A tyrosine sat on one strand of the target, with a ring that could pack against nonpolar side chains and a hydroxyl that could make hydrogen bonds. The target was a RelE/ParE family toxin of a type II toxin-antitoxin system from Xanthomonadaceae, or possibly one domain of it, and the binder was a 93-residue miniprotein. The structures and binding effects described here all came from computation, with no measurement behind them.

The target sequence was: MTLQLARRALELGELPAMGKRLERYRPADVRELLERPYRLIYRVTQTQVEILTVLHYRQLMPADLADLHD

The binder started as: SKIVGPESSLVTVTLHKPDGKIYTLVQEAYFVEDNGKLYLVVKYRVTDPNGNVTEREIREEVPKDLSEKQMRALMFAALMEVPLLVAAEIDRQ

Structure prediction before any mutation:
Amino acid sequence: MTLQLARRALELGELPAMGKRLERYRPADVRELLERPYRLIYRVTQTQVEILTVLHYRQLMPADLADLHD
Amino acid sequence: SKIVGPESSLVTVTLHKPDGKIYTLVQEAYFVEDNGKLYLVVKYRVTDPNGNVTEREIREEVPKDLSEKQMRALMFAALMEVPLLVAAEIDRQ
């Protein structure tokens, strides 16, 4: 198994703000990283990146941020 | 071998499959120096809907001269990637 996203972070020398920000969760900075047919949902704060969940493209995004943890 | 540099806490990720089944992934990442080489390690445990647990480890050699900032970036990128790889692997079973 090859860690391709990790290799890209190494080439850039940093973990850039990756993925698309999801406006529905503002003001929280929640983003999705797409890997067909799945998406990784994560939150960016001033101090860390918090990985929340993996959803299939067909699944509905929860209205409440707290529901991403189940 | 010797664990060096930054290490993550345990990171729990919920994997939601379209059939409604839920898998729980618990992972951690750290670096190991072994025989003059530096490796990024991601250990993870997947619990399926029936409670069966599978444990895996990914180990990838990385440059020795990384700054702590670069090591943290690499570690977080790996922690983001593994849940996606696991979700795809489950589909192939």

That tyrosine was the target's Y38. The binder's first strand paired with the target strand around V54, while its helix ran across the target's L5, L15 and L40 toward Y38. At each step, a script mutated the best design so far, which we will call the parent sequence.

We began with P18K+P83V. The binder's P18, in a loop, had rested on the target's H56, and its helical P83 on the target's L40. By the model, the variant was less likely to bind. It had no reliable placement on the target, and either mutation could have been responsible.

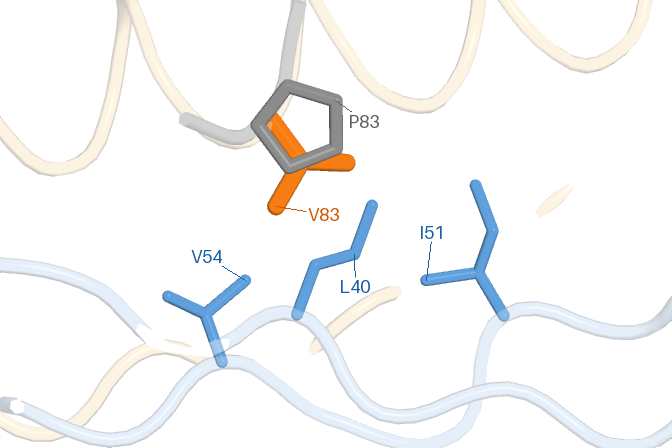
P83V is shown near the target's L40, I51 and V54, with the old side chain gray, the new one orange and target residues blue. The close-ups each come from a single predicted structure, whose polar contacts are dashed; only those that persist from model to model count as bonds in the text.

P83L then changed only the proline that lay against the target's L40. This too was expected to be a weaker binder, and no convincing complex emerged. Leucine normally suits a helix better than proline, so the trouble may have been size: both leucine and valine could have crowded a close approach to the target.

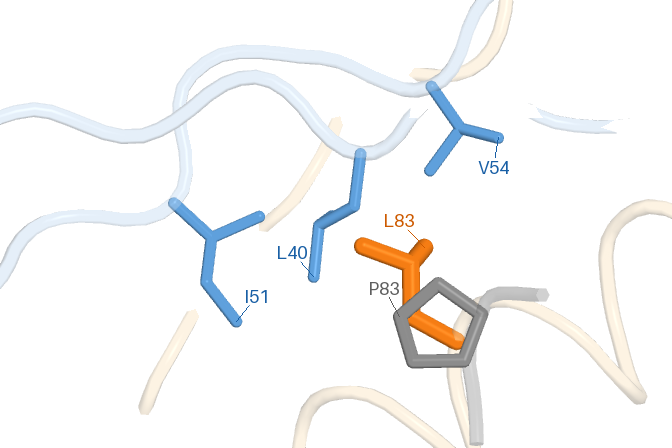
P83L is shown with the target's L40, I51 and V54.

K17V replaced a first-strand lysine that had packed on the target's Y38 and hydrogen-bonded to it. Predicted binding stayed about the same. The valine only grazed the target's Q59, but the backbone of the binder's A87 gained a hydrogen bond to Y38, suggesting that the tyrosine could find other partners.

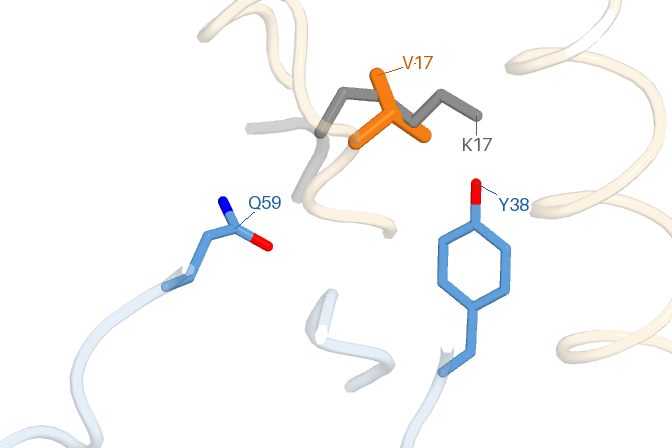
K17V is shown with the target's Y38 and Q59.

In P18Y+A73V, the binder lost its proline against the target's H56 and a helical alanine against the target's E14. The model found it about as likely to bind as the parent sequence. The new tyrosine reached the target's H56 and R58, and the valine its A9 and E14. Some packing disappeared elsewhere, perhaps cancelling these additions.

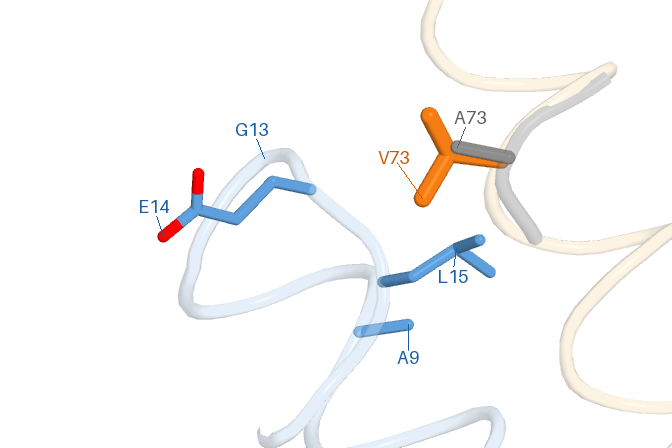
A73V is shown with the target's A9, G13, E14 and L15.

L84R altered a helical leucine nestled among the target's E35, Y38, R39 and L40. A weaker binder was expected, and the model could not place it with confidence. Arginine might have paired with E35, but putting a charge into this partly nonpolar patch probably cost more than such pairing could repay.

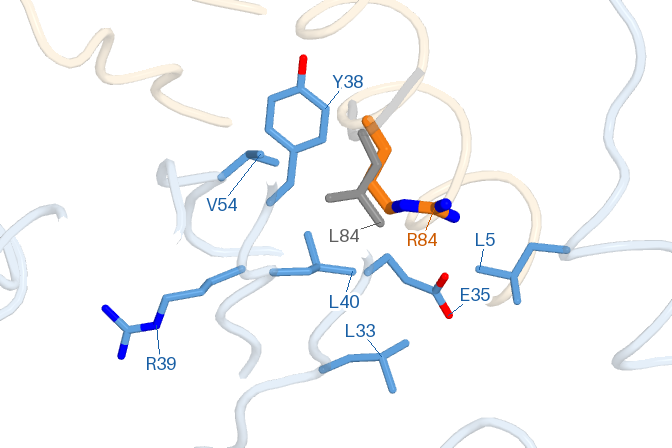
L84R is shown with target residues including E35, Y38, R39 and L40.

Next came V13T+L85D. The binder's V13 had packed on the target's I51 and T53 along the paired strands, and its helical L85 on the target's M1. The result was less likely to bind, by the model, and lacked a dependable bound structure. Both mutations made nonpolar contacts more polar, a plausible cause, though their effects could not be separated.

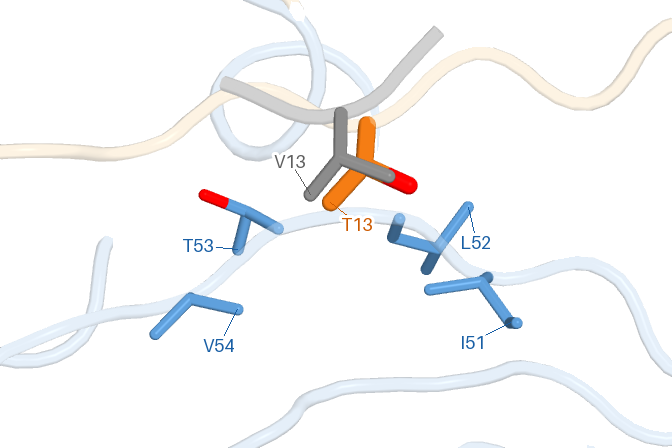
V13T is shown beside the target's I51, L52, T53 and V54.

L66I reshaped a binder loop residue that leaned on the target's L10. The expected binding strength hardly moved. Isoleucine merely brushed L10, so close packing there seemed to matter little.

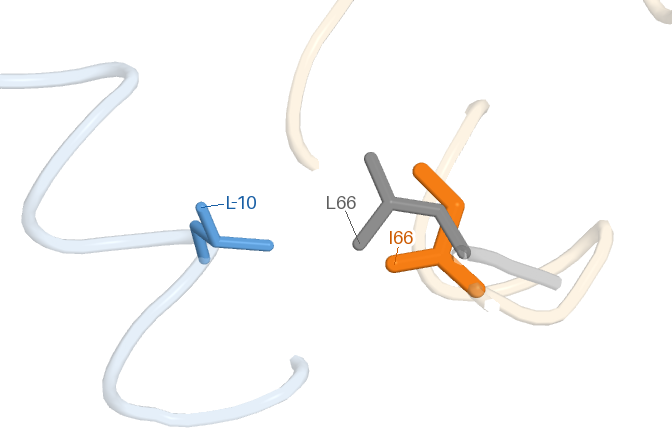
L66I is shown with the target's L10.

L84E returned to the leucine that lay among the target's E35, Y38, R39 and L40. By the model, this variant was far less likely to bind, with no trustworthy placement. Since both charges had fared poorly, the loss of nonpolar packing was the likely shared cause. Repulsion from E35 may have added to the penalty for glutamate.

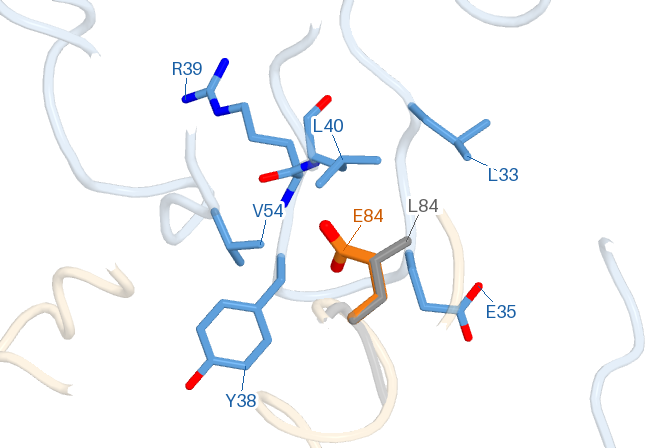
L84E is laid onto the earlier design's pose, with target residues including E35, Y38, R39 and L40.

H16F+L25I paired an interface mutation with one in the binder's second strand, where L25 had no lasting target contact. The binder's H16 had packed on the target's L55, bonded to the backbone of its D70, and paired backbone to backbone with its V54. The variant was expected to be neither stronger nor weaker. Phenylalanine packed on the target's T53, L55 and P62, while I25 stayed out of contact. The V54 pairing survived, which may explain the tolerance.

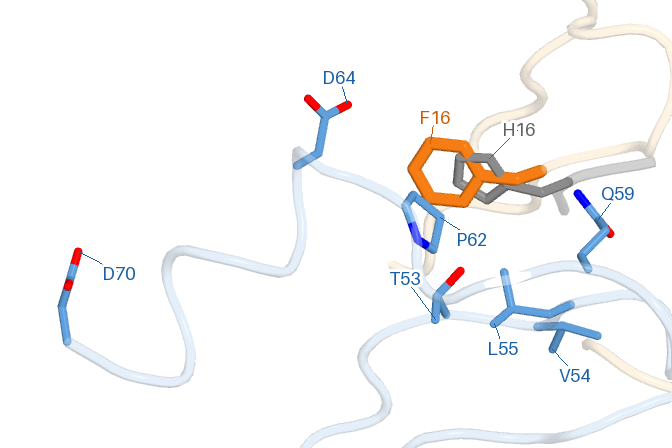
H16F is shown with target residues including T53, V54, L55 and P62.

With K17S, a short polar residue took the place of the lysine bonded to the target's Y38. The predicted likelihood of binding was essentially unchanged. Serine scarcely reached the target's Q59, while the binder's A87 and A88 made new contacts with Y38. As with valine, the lysine appeared dispensable.

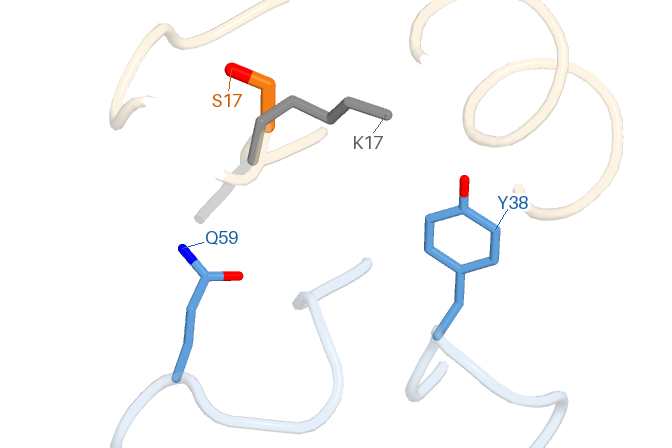
K17S is shown with the target's Y38 and Q59.

E60I+L85M involved the target's N-terminus. The binder's E60, on its fourth strand, had packed on the target's L3 and hydrogen-bonded to that residue's backbone, while L85 touched the target's M1. The model expected a binder of similar strength. Isoleucine kept the L3 packing without the bond, and methionine still met M1, so nonpolar contact apparently sufficed for this pair.

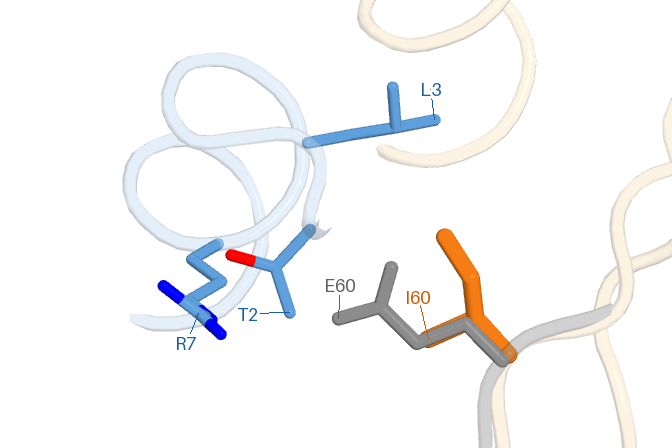
E60I is shown with the target's T2, L3 and R7.

Y44F+D91S changed a third-strand tyrosine with no steady target contact and a helical aspartate that packed on and hydrogen-bonded to the target's Y38. Binding became less likely, by the model, and the complex was uncertain. Serine may have been too short to hold Y38, but removing the hydroxyl from the binder's Y44 could also have disturbed its fold.

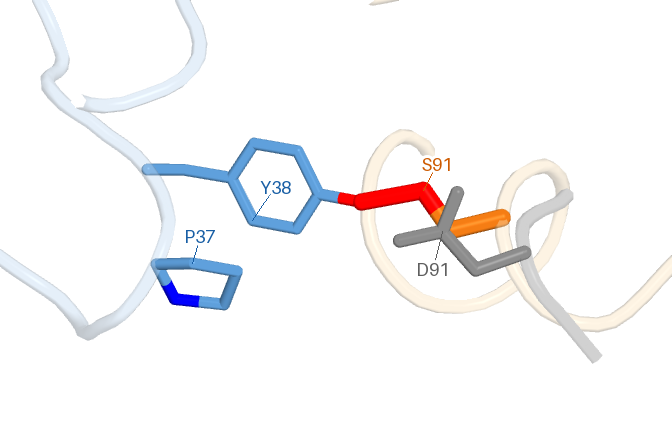
D91S is shown with the target's P37 and Y38.

A77G removed a methyl group from the binder's helix where it pressed on the target's L5 and A6. This was expected to be a far stronger binder, and it became the parent sequence. Glycine only skimmed the target's L5, A6, A9 and L15. Elsewhere, the binder's T14 paired its backbone with the target's L52 in place of V54, and H16 gained contacts with the target's Q59 and P62. Glycine usually destabilizes a helix, but here the freed space probably let the partners settle together better.

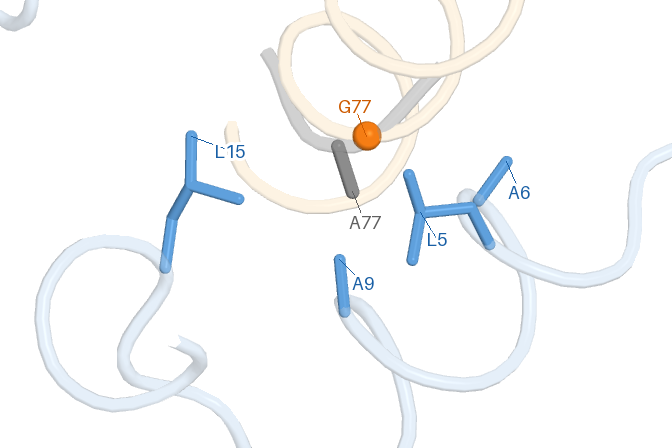
A77G is shown with the target's L5, A6, A9 and L15.

On that background came K69M+M80I, both in the helix. The binder's K69 had just brushed the target's G13, while M80 lay among the target's L15, L40, Y42 and I51. The model predicted a weaker binder. M69 made no steady contact, and I80 kept the same neighbors, so the contacts offered no clear explanation. A rigid, branched isoleucine may have fitted less well, but neither mutation was tested alone.

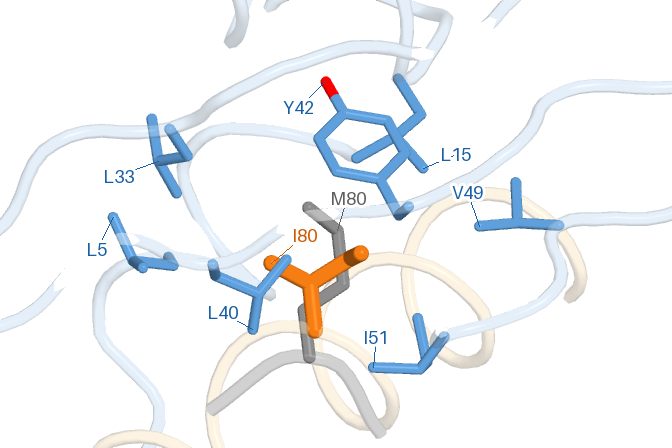
M80I is shown with target residues including L15, L40, Y42 and I51.

V13R+E81Y replaced the valine against the target's I51 and T53, and a helical glutamate that packed along the target's L3 to L5 and hydrogen-bonded to the backbone there. The pair was far less likely to bind, by the model, and gave no credible complex. Arginine could have crowded the paired strands, and tyrosine could not have reproduced a carboxylate's bonds. Either might have been enough.

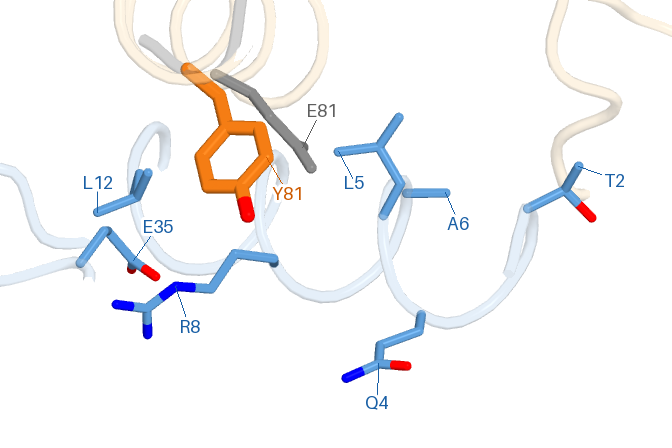
E81Y is shown with target residues including Q4, L5 and A6.

In V11N+F76G, the binder's first-strand V11 had by now no steady target contact, while its helical F76 packed on the target's L15. A stronger binder was expected, and both mutations entered the parent sequence alongside A77G. Asparagine packed on the target's I51 and bonded to its backbone, and glycine lightly touched the target's P16 and V49. The binder's T14 also regained its pairing with the target's V54. The new bond, the reduced bulk, or both may have helped.

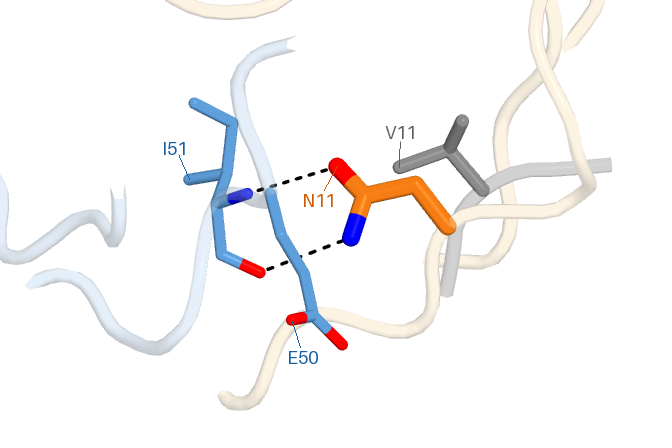
V11N is shown with the target's E50 and I51.

P83A revisited the helical proline, which now rested on the target's I51. By the model, binding was about as likely as before. Alanine made only faint contact with the target's L40, I51 and V54, and some bonds between the paired strands were lost. Set beside valine and leucine, though those were tried in an earlier parent sequence, this suggested that small size mattered more than the proline ring.

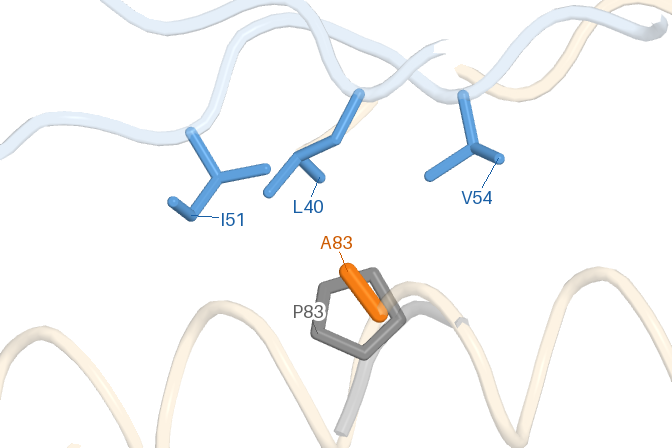
P83A is shown with the target's L40, I51 and V54.

I3V shortened a binder loop residue that had no regular contact with the target. Expected affinity remained much the same. Valine also stayed clear of the target, consistent with a position outside the interface.

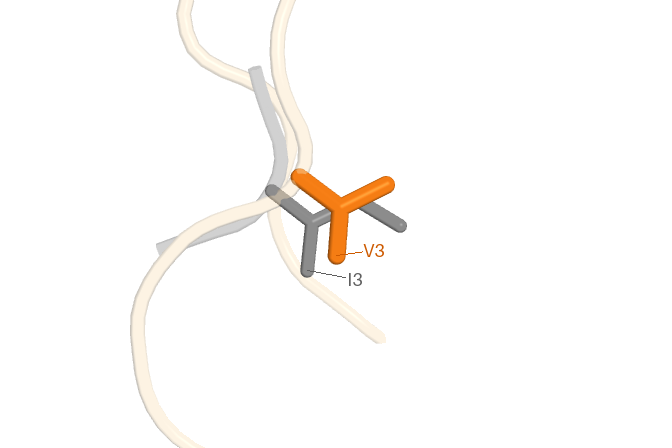
I3V is shown with no target residue close enough to be drawn.

R72E+E81G changed two helical residues that bonded to the target's backbone, R72 at T47 and E81 at Q4 and L5. The variant was expected to be a weaker binder. E72 had no steady contact, G81 hardly touched the target's L5, and the binder's E60 lost its hold on the target's T2. Losing these polar anchors was the likely reason, although the share of each mutation remained unknown.

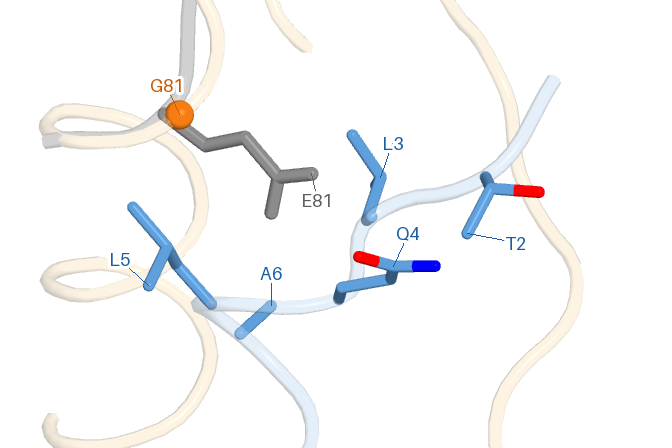
E81G is shown with the target's T2, L3, Q4, L5 and A6.

The best design overall carried V11N+F76G+A77G. It had a confidently modelled interface and was expected to be a far stronger binder than the starting design.

Its sequence was: SKIVGPESSLNTVTLHKPDGKIYTLVQEAYFVEDNGKLYLVVKYRVTDPNGNVTEREIREEVPKDLSEKQMRALMGGALMEVPLLVAAEIDRQ

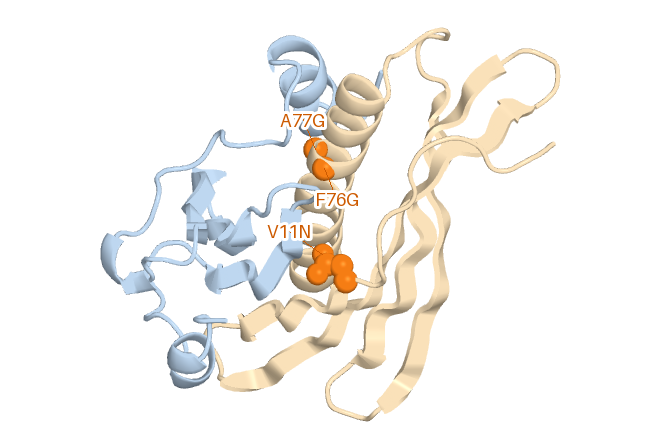
The whole final complex is shown with the target pale blue, the binder pale orange and the side chains that differ from the start as orange spheres.

So what did this target want? The predictions favored a binder strand paired with the target's L52 to V54, with a nonpolar V13 against I51 and T53. Along the binder's helix, they favored little bulk where it passed closest: glycine at 77, and proline or alanine at 83. Asparagine at 11 and glycine at 76 were favored as a pair. Binder positions 17 and 66 tolerated the changes tried.

The predictions also favored leucine at binder position 84, beside the target's E35 and Y38, and methionine at 80, among its L40, Y42 and I51. Polar anchors completed the interface, with the binder's E81 and R72 on the target's backbone and D91 on Y38. The case for these anchors, and for V13 and M80, rested on paired mutations and was less certain. The clearest things to avoid, by the model, were a charge of either sign at 84 and a side chain as large as leucine at 83.